Nanobody variants against type I restriction enzyme specificity protein MPN_089

The target is the bacterial type I restriction enzyme specificity protein MPN_089.

Target sequence: MCKIVNLFRGEYITRKNTNKGTIPVILGGQEPAYYIDKYNHDGEVVVVSRSGASAGFVSYWNQKVFITDGFGYEGKRELITEKYLYYVLKNIEIDLSLMKRGAGVPHINVQALGRIKLSIPSVLKQQRIAGILDRFDDLCNDLTLELLAEIEARQKRYEYYRDKLLSF

Starting nanobody sequence, numbered sequentially rather than by an antibody scheme: EVQLVESGGGVVQPGGSLRLSCAASGFTISIFVLYWYRQAAGIERELIASITRSGNTNYVDSVKGRFTISRDNSENTMYLQMNSLRAEDTGLYYCAAQLFLRYFPPRQYWGQGTLVTVSS

Computed backbone of the complex, before any changes:
């Protein structure tokens, strides 16, 4: 892994030492932890969370972000794309989470991440594979949106009839 | 089909106010993080305000204290109240919605934009 990517280490911050803004802070999930006015990465990046229960979580970003407790990875030019790297690391996310060490707050060793062996086809094949996986992601997202919309619609109907039945 | 439609753009004098609306159809906004972007001619589209699912709001410095983002989940609509408008605020304003799911990269849905012109 370390031969095909550029590593960007996250920077420590506390909420007290930041100003509120629109830049997502990336901590331990795909949803931002909170938002600030500074960034330390712009563009495509794959983030592996370093510490705690979320250690080994793999997320993908293509925007201004502030990476804090984690490792950001960019593909080296002509070797690996960020989207392909995301899918490969996401596929082994459970194995990444098992690399965490420590009795208190467990964390992942960055050198151990760098030693991971990845099977890397040509960039053209990577783009084709990532394109296929992106289409499957789109289909799953569309189905998820339909299901979540139906759940909310059923909740609204329940609340309407409950309120009607209890009104005086 | 997922759609976002902006409205409320127009021509206004410096110091004036406008209220933009973003109406959603084909999905419910309640579980989305919502955004306002603006794009001046020849410049990259800029994120200027966001509002989380729980109603937490965020702004860039250039609009803090002048603009207010809000959401009305019962009307499936997001708003941007723009006060103390300046010539620099002129541009095309886009709403966007983003759903964060554990197993998928984040994906944004976009409106078509509404034009705001601040001129004397």
């Amino acid at each position: 892994m370390c031969k095909i990517v550029n590593l960007f280490r996250g920077e420590y911050i506390t909420r007290k030492n930041t100003n509120k803004g629109t830049i997502p802070v990336i901590l331990g999930g795909q949803e931002p932890a909170y938002y600030i006015d500074k960034y330390n990465h712009d563009g495509e990046v794959v983030v592996v969370s370093r510490s705690g229960a979320s250690a080994g979580f793999v997320s993908y970003w293509n925007q201004k972000v502030f990476i804090t407790d984690g490792f950001g990875y960019e593909g080296k030019r002509e070797l690996i794309t960020e989207k392909y790297l995301y899918y490969v690391l996401k596929n082994i996310e459970i194995d990444l989470s098992l690399m965490k060490r420590g009795a208190g707050v467990p964390h992942i060793n960055v050198q151990a991440l760098g030693r991971i062996k990845l099977s890397i086809p040509s960039v053209l094949k990577q783009q084709r594979i990532a394109g296929i996986l992106d289409r499957f992601d789109d289909l799953c997202n569309d189905l998820t949106l339909e299901l979540l919309a139906e759940i909310e619609a059923r909740q609204k109907r329940y609340e309407y009839y409950r309120d009607k039945l209890l009104s005086f | 089909e997922v759609q976002l439609v902006e409205s409320g753009g127009g021509v206004v004098q410096p110091g004036g106010s406008l209220r933009l609306s973003c109406a959603a159809s084909g999905f419910t906004i309640s579980i989305f993080v919502l955004y306002w972007y603006r794009q001046a001619a020849g410049i990259e589209r800029e994120l200027i305000a966001s509002i989380t699912r729980s109603g937490n709001t965020n702004y860039v410095d250039s609009v803090k204290g002048r603009f207010t983002i809000s959401r009305d989940n019962s009307e499936n609509t997001m708003y941007l109240q723009m006060n103390s408008l300046r010539a620099e605020d002129t541009g095309l304003y886009y709403c966007a919605a983003q759903l964060f799911l554990r197993y998928f990269p984040p994906r944004q849905y976009w409106g078509q934009g509404t034009l705001v012109t601040v001129s004397s």

All structures and effects on binding are computed rather than measured, and reflect how a structure prediction model judges the interface.

(1) After N56->E, the binder is predicted to bind more tightly. In the starting design, N56 in CDR2 hydrogen-bonds to target K20, whereas the glutamate forms a salt bridge with target R15. A negative charge plausibly suits these basic loop residues, and the gain comes even though binder R107 loses its salt bridge to target D142. This mutant becomes the parent sequence, on which subsequent mutations are made.

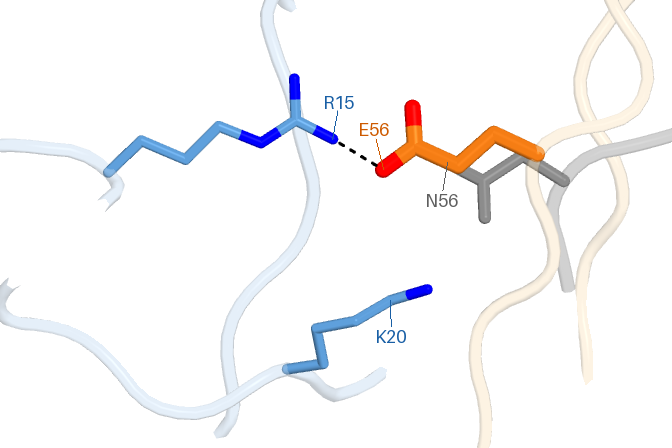
Close-up of N56->E beside target R15 and K20, with the old side chain in gray, the new one in orange and target residues in blue. Here and below, any dashes link polar atoms that lie close in one sampled model; the text counts only contacts that most of the models share.

(2) The predicted outcome of E56->D is essentially no change in engagement of the target. The shorter acid pairs with target K20 instead of R15, and binder R107 regains its salt bridge to target D142. Either basic residue appears to be an adequate partner for a carboxylate at this position. The parent sequence keeps E56.

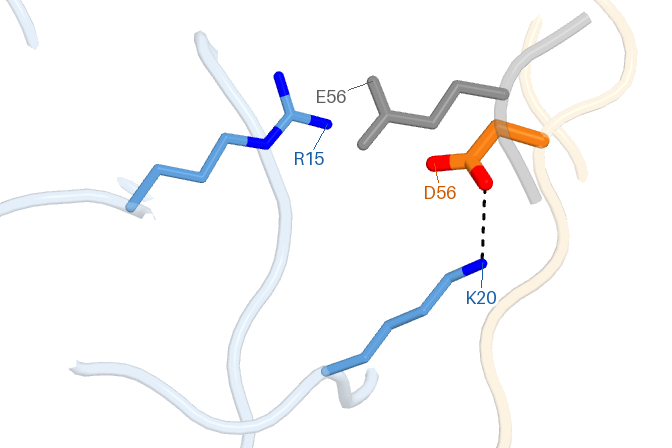
Close-up of E56->D with target R15 and K20.

(3) The computed effect of P105->Y leaves engagement comparable to that of the parent sequence. P105 in CDR3 rests against target Y60, K83 and Y86. Tyrosine keeps the first two contacts, loses Y86 and adds a backbone hydrogen bond to target D137, while binder R107 switches its salt bridge from target D138 to D142. These exchanges may roughly cancel, and the mutation is not carried forward.

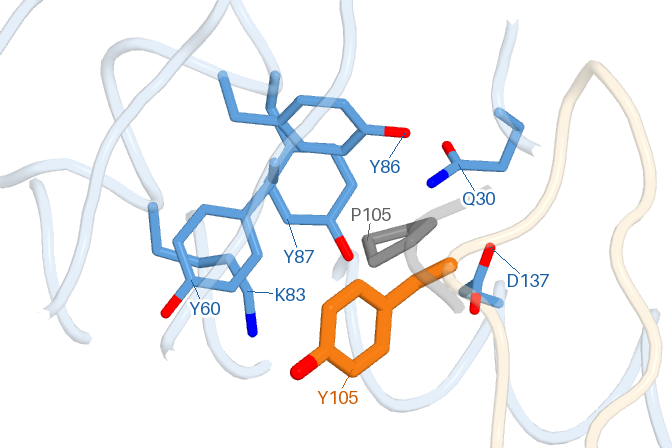
Close-up of P105->Y with target Q30, Y60, K83, Y86, Y87 and D137.

(4) After N58->Q, the binder is expected to bind far more loosely. N58 in CDR2 lies against target G21 and Y35, but the mutant cannot be placed reliably on the target, so its contacts are unknown. Since glutamine keeps the amide and adds only a methylene, one possible reading is that this spot has little room for a longer side chain. N58 is retained.

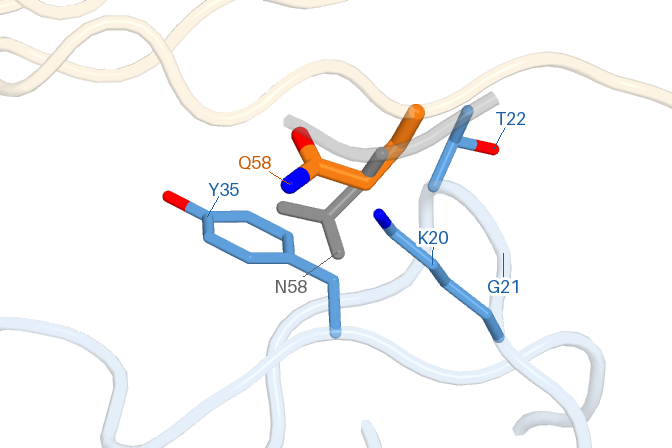
Close-up of N58->Q with target K20, G21, T22 and Y35.

(5) For Y103->F, the modelled outcome is no appreciable change in binding. Y103 in CDR3 only grazes target Y86, K90 and E93, and phenylalanine makes similarly marginal contact with Y86 and K90. The hydroxyl therefore seems to contribute little, although this mutant does not test whether the ring is needed. The parent sequence keeps Y103.

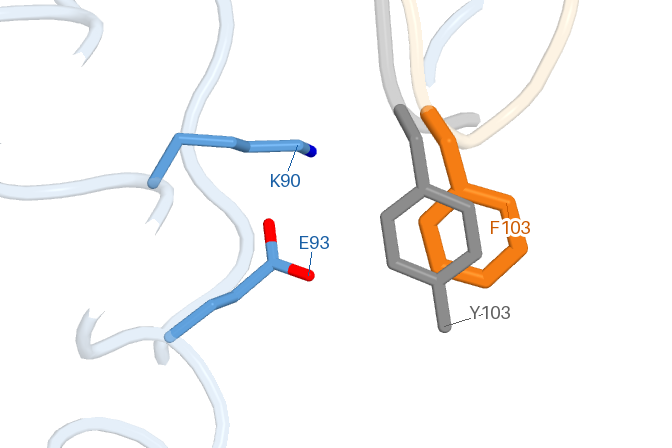
Close-up of Y103->F with target K90 and E93.

(6) The effect of E56->Y is a large reduction in predicted engagement relative to the parent sequence. The mutation removes the carboxylate that pairs with target R15, and no dependable bound arrangement emerges. Loss of charge alone may not explain so large a drop, because the neutral asparagine of the starting design is accommodated here. The bulk of the ring probably adds to the cost, and E56 stays.

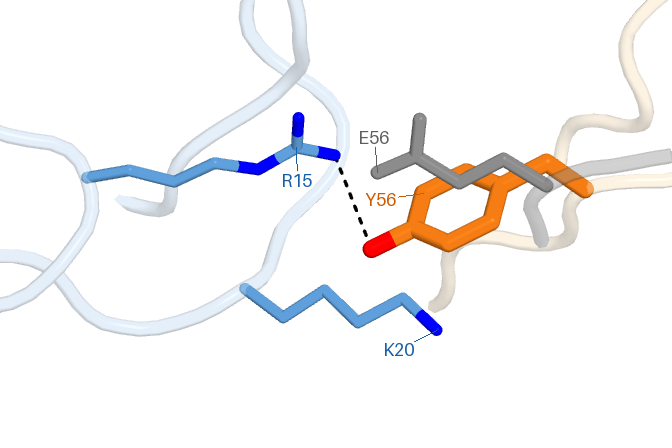
Close-up of E56->Y with target R15 and K20.

(7) After Y109->H, the binder is predicted to bind much as before. Y109 in CDR3 leans on L145 in a target helix, whereas the smaller histidine only brushes target N141. Binder R107 gains a salt bridge to target D142, which may offset the lost packing, or that packing may simply matter little. The mutation is not adopted.

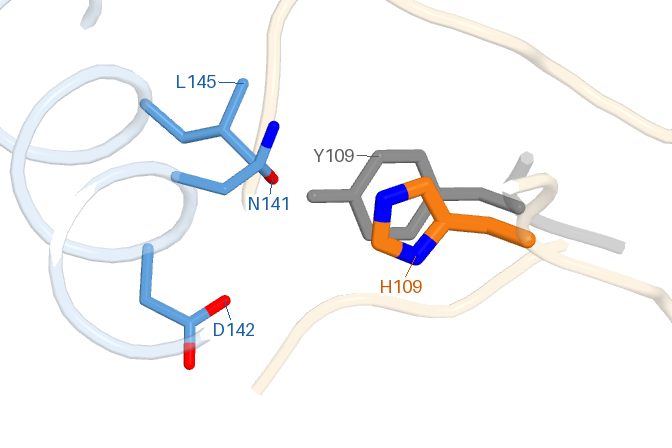
Close-up of Y109->H with target N141, D142 and L145.

(8) The computed outcome of R53->H is about the same engagement of the target. The salt bridge from this CDR2 residue to target E31 becomes a hydrogen bond. Elsewhere, binder N58 gains contact with target K20 and binder D61 moves away from the like-charged target D37, while binder V60 leaves target T22 and binder R102 loses its backbone hydrogen bond to target K90. A salt bridge at position 53 thus appears dispensable, but the parent sequence keeps R53.

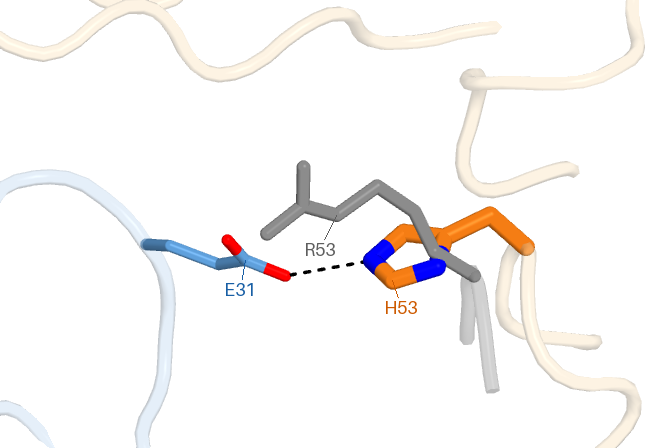
Close-up of R53->H with target E31.

(9) Relative to the parent sequence, P105->I improves predicted engagement. Isoleucine preserves the proline's contacts with target Y60, K83 and Y86, adds packing against D137, and makes backbone hydrogen bonds to D137 and N141. Binder R107 trades target D138 for D142, which also gains a hydrogen bond from binder Y109. Replacing proline frees a backbone amide, but tyrosine does so too without benefit, so the advantage may lie in a branched aliphatic side chain that holds Y86 while the backbone engages both helix residues. I105 joins the parent sequence.

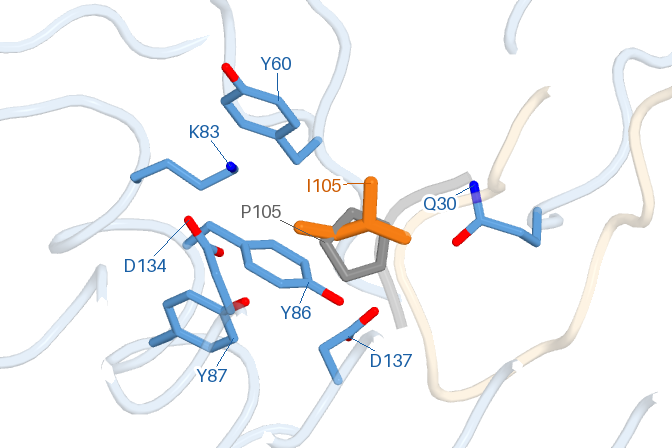
Close-up of P105->I with target Q30, Y60, K83, Y86, Y87, D134 and D137.

(10) After R107->K, tighter binding is expected. Arginine and lysine at this CDR3 position both sit against target N141 and form a salt bridge with target D142. A positive charge suits this acidic stretch of helix, but the unchanged contacts do not explain the preference for lysine. K107 is carried forward.

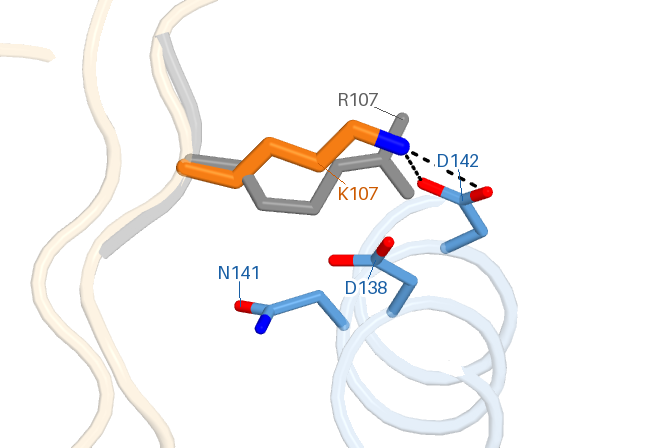
Close-up of R107->K with target D138, N141 and D142.

(11) The predicted outcome of T28->I + F32->V, both in CDR1, is an improvement in engagement. Position 28 gives up its hydrogen bond to target E152 but still lies against that residue and now reaches A149. Valine at position 32 retains only a trace of the phenylalanine's contact with target L145. Meanwhile, binder I31 gains contact with L145, and binder L99 with target T144 and L145. Nonpolar packing along the helix seems to broaden, although neither mutation can be credited separately. Both enter the parent sequence.

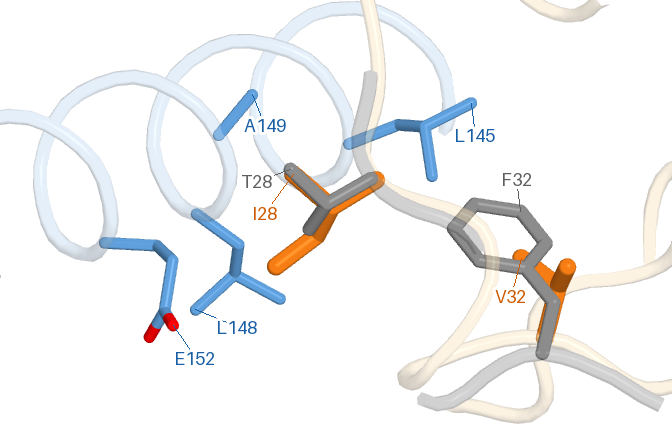
Close-up of T28->I + F32->V with target L145, L148, A149 and E152.

(12) On the updated parent sequence, E56->D gives comparable computed engagement. The salt bridge again moves from target R15 to K20, and this time binder R102 loses its salt bridge to target E93. The similar result in two backgrounds suggests that either acid serves at position 56. Glutamate is retained.

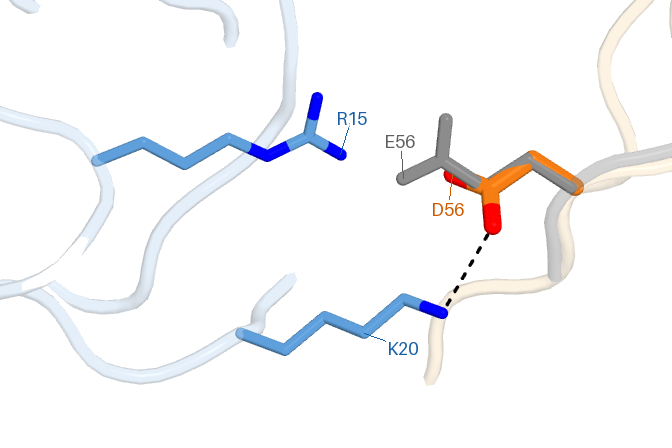
Close-up of E56->D in the updated parent sequence, with target R15 and K20.

(13) After P106->L, the binder is predicted to bind much more weakly. P106 in CDR3 contacts target Q30, and leucine touches both Q30 and W61, so local packing does not account for the loss. Binder D61 does come close to the like-charged target D37, but the starting design has that feature too. Proline may instead be needed to restrain the shape of the loop, and it stays in the parent sequence.

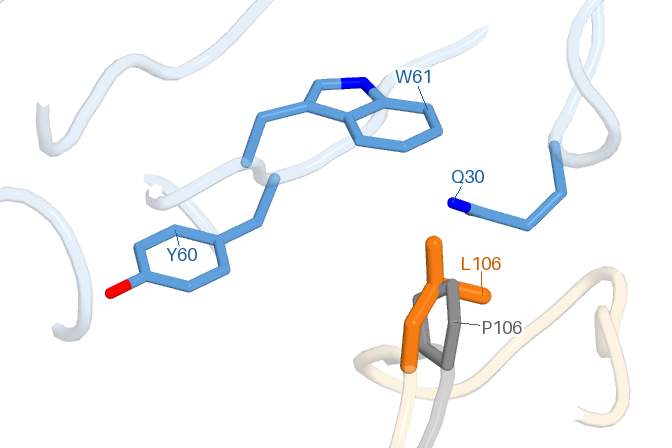
Close-up of P106->L with target Q30, Y60 and W61.

(14) The modelled outcome of F100->N is a large loss of engagement. F100 in CDR3 spans target Q30, E31, P32 and W61. Asparagine keeps Q30 and E31 and hydrogen-bonds to the latter, but no longer reaches P32 or W61. Binder I105 also loses its packing against target D137, while binder N58 gains contact with target T22. A small polar group apparently cannot replace an aromatic ring set against proline and tryptophan, and F100 is kept.

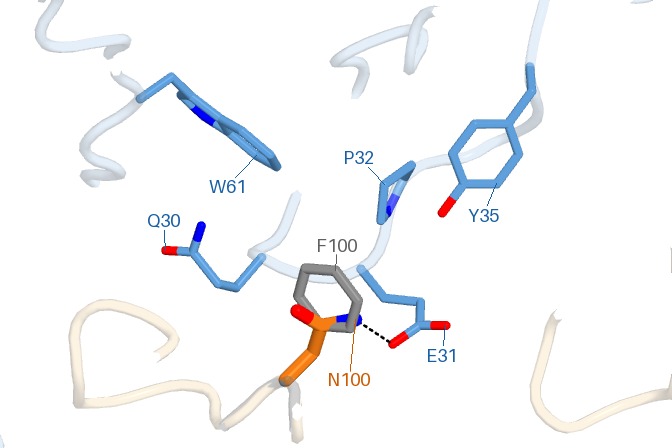
Close-up of F100->N with target Q30, E31, P32, Y35 and W61.

(15) With L101->N, predicted engagement falls far below that of the parent sequence. L101 in CDR3 sits against N141 and T144 on the target helix, while the mutant's placement is too uncertain to assign contacts. Asparagine is close to leucine in shape, so the likely difficulty is a polar amide where the helix previously met hydrocarbon. The mutation is set aside.

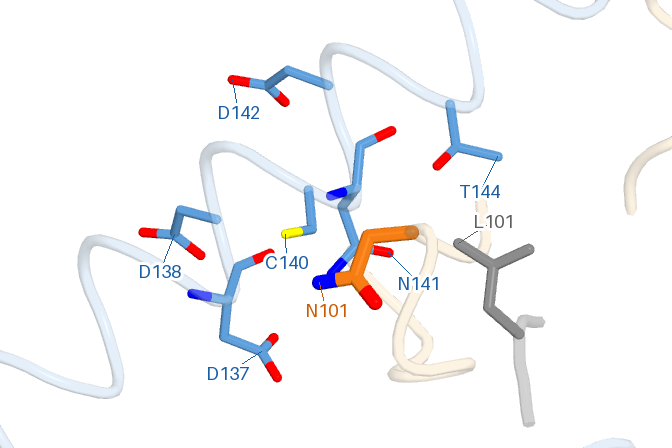
Close-up of L101->N laid onto the pose of the parent sequence, with target D137, D138, C140, N141, D142 and T144.

(16) After R102->L + F104->K, both in CDR3, far looser binding is expected. Leucine keeps the contact with target F57 and the backbone hydrogen bond to K90, but cannot form the salt bridge with E93. Lysine, like the phenylalanine it replaces, lies against target D137 and C140. Binder I105 loses its packing against D137, and binder N58 gains contact with target T22. The E93 bridge also disappears in mutant 12 without evident cost, so its loss alone seems an insufficient explanation, and the two mutations cannot be weighed separately. Neither is kept.

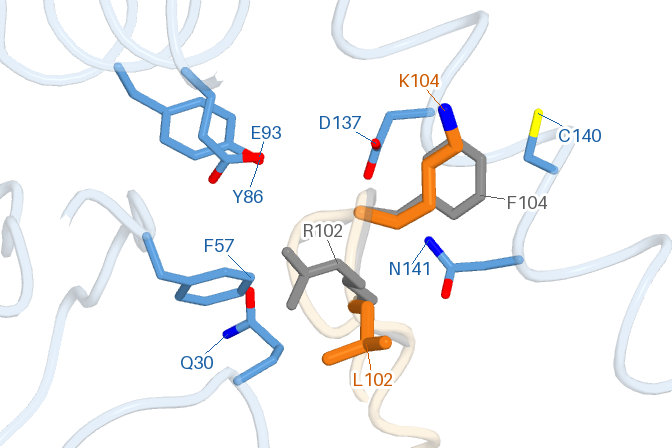
Close-up of R102->L + F104->K with target Q30, F57, Y86, E93, D137, C140 and N141.

(17) The predicted outcome of L101->K is little or no change in engagement. Lysine keeps the leucine's contact with target T144 but not N141. Around it, binder L99 gains target L148 and binder F104 shifts from target D137 to N141 and T144, while binder F100 and I105 lose packing against target W61 and D137, respectively. The methylene chain of lysine may stand in for leucine in a way that the short asparagine cannot. The parent sequence keeps L101.

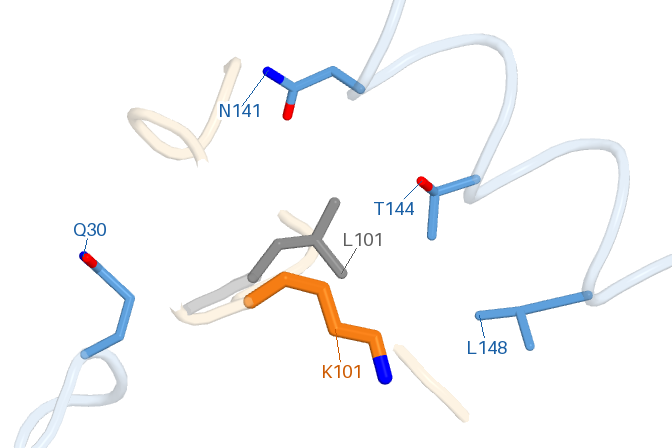
Close-up of L101->K with target Q30, N141, T144 and L148.

The best design overall is mutant 11, which carries T28->I + F32->V + N56->E + P105->I + R107->K. It is predicted to bind far better than the starting design, and its interface is modelled with moderate confidence.

Final sequence: EVQLVESGGGVVQPGGSLRLSCAASGFIISIVVLYWYRQAAGIERELIASITRSGETNYVDSVKGRFTISRDNSENTMYLQMNSLRAEDTGLYYCAAQLFLRYFIPKQYWGQGTLVTVSS

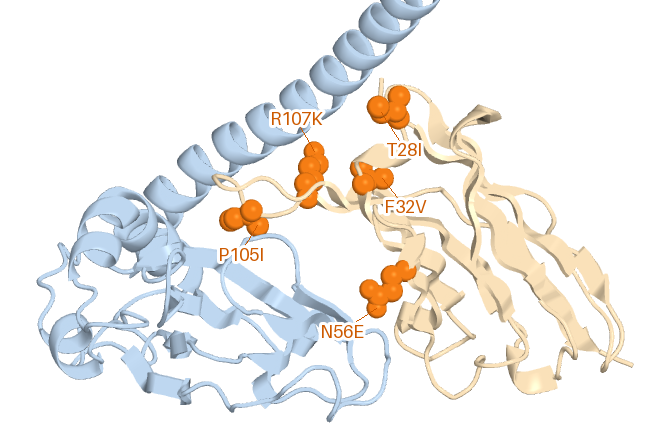
The final complex, with the target in pale blue, the binder in pale orange and the side chains that differ from the start as orange spheres.

The predictions favor a binder whose CDR3 carries the interface, largely through nonpolar side chains. They favor an aromatic F100 against target P32 and W61, an aliphatic stretch at position 101 against target T144, isoleucine at 105 against target Y60, K83, Y86 and D137, and proline at 106. Binder R102 and F104 are best kept, since they are tested only together. In CDR1, the combination of I28 and V32 is preferred, with I28, I31 and CDR3 residue L99 covering the target helix from T144 to E152.

Among polar contacts, the predictions favor an acid at binder position 56 facing target R15 or K20, asparagine at 58 against target Y35, and lysine at 107 facing target D142. Binder positions 53, 103 and 109 each tolerate the one substitution tried. The changes to avoid, on the computed evidence, are a bulky ring at 56, a longer amide at 58, a short polar side chain at 100 or 101, leucine at 106, and the combination R102->L + F104->K.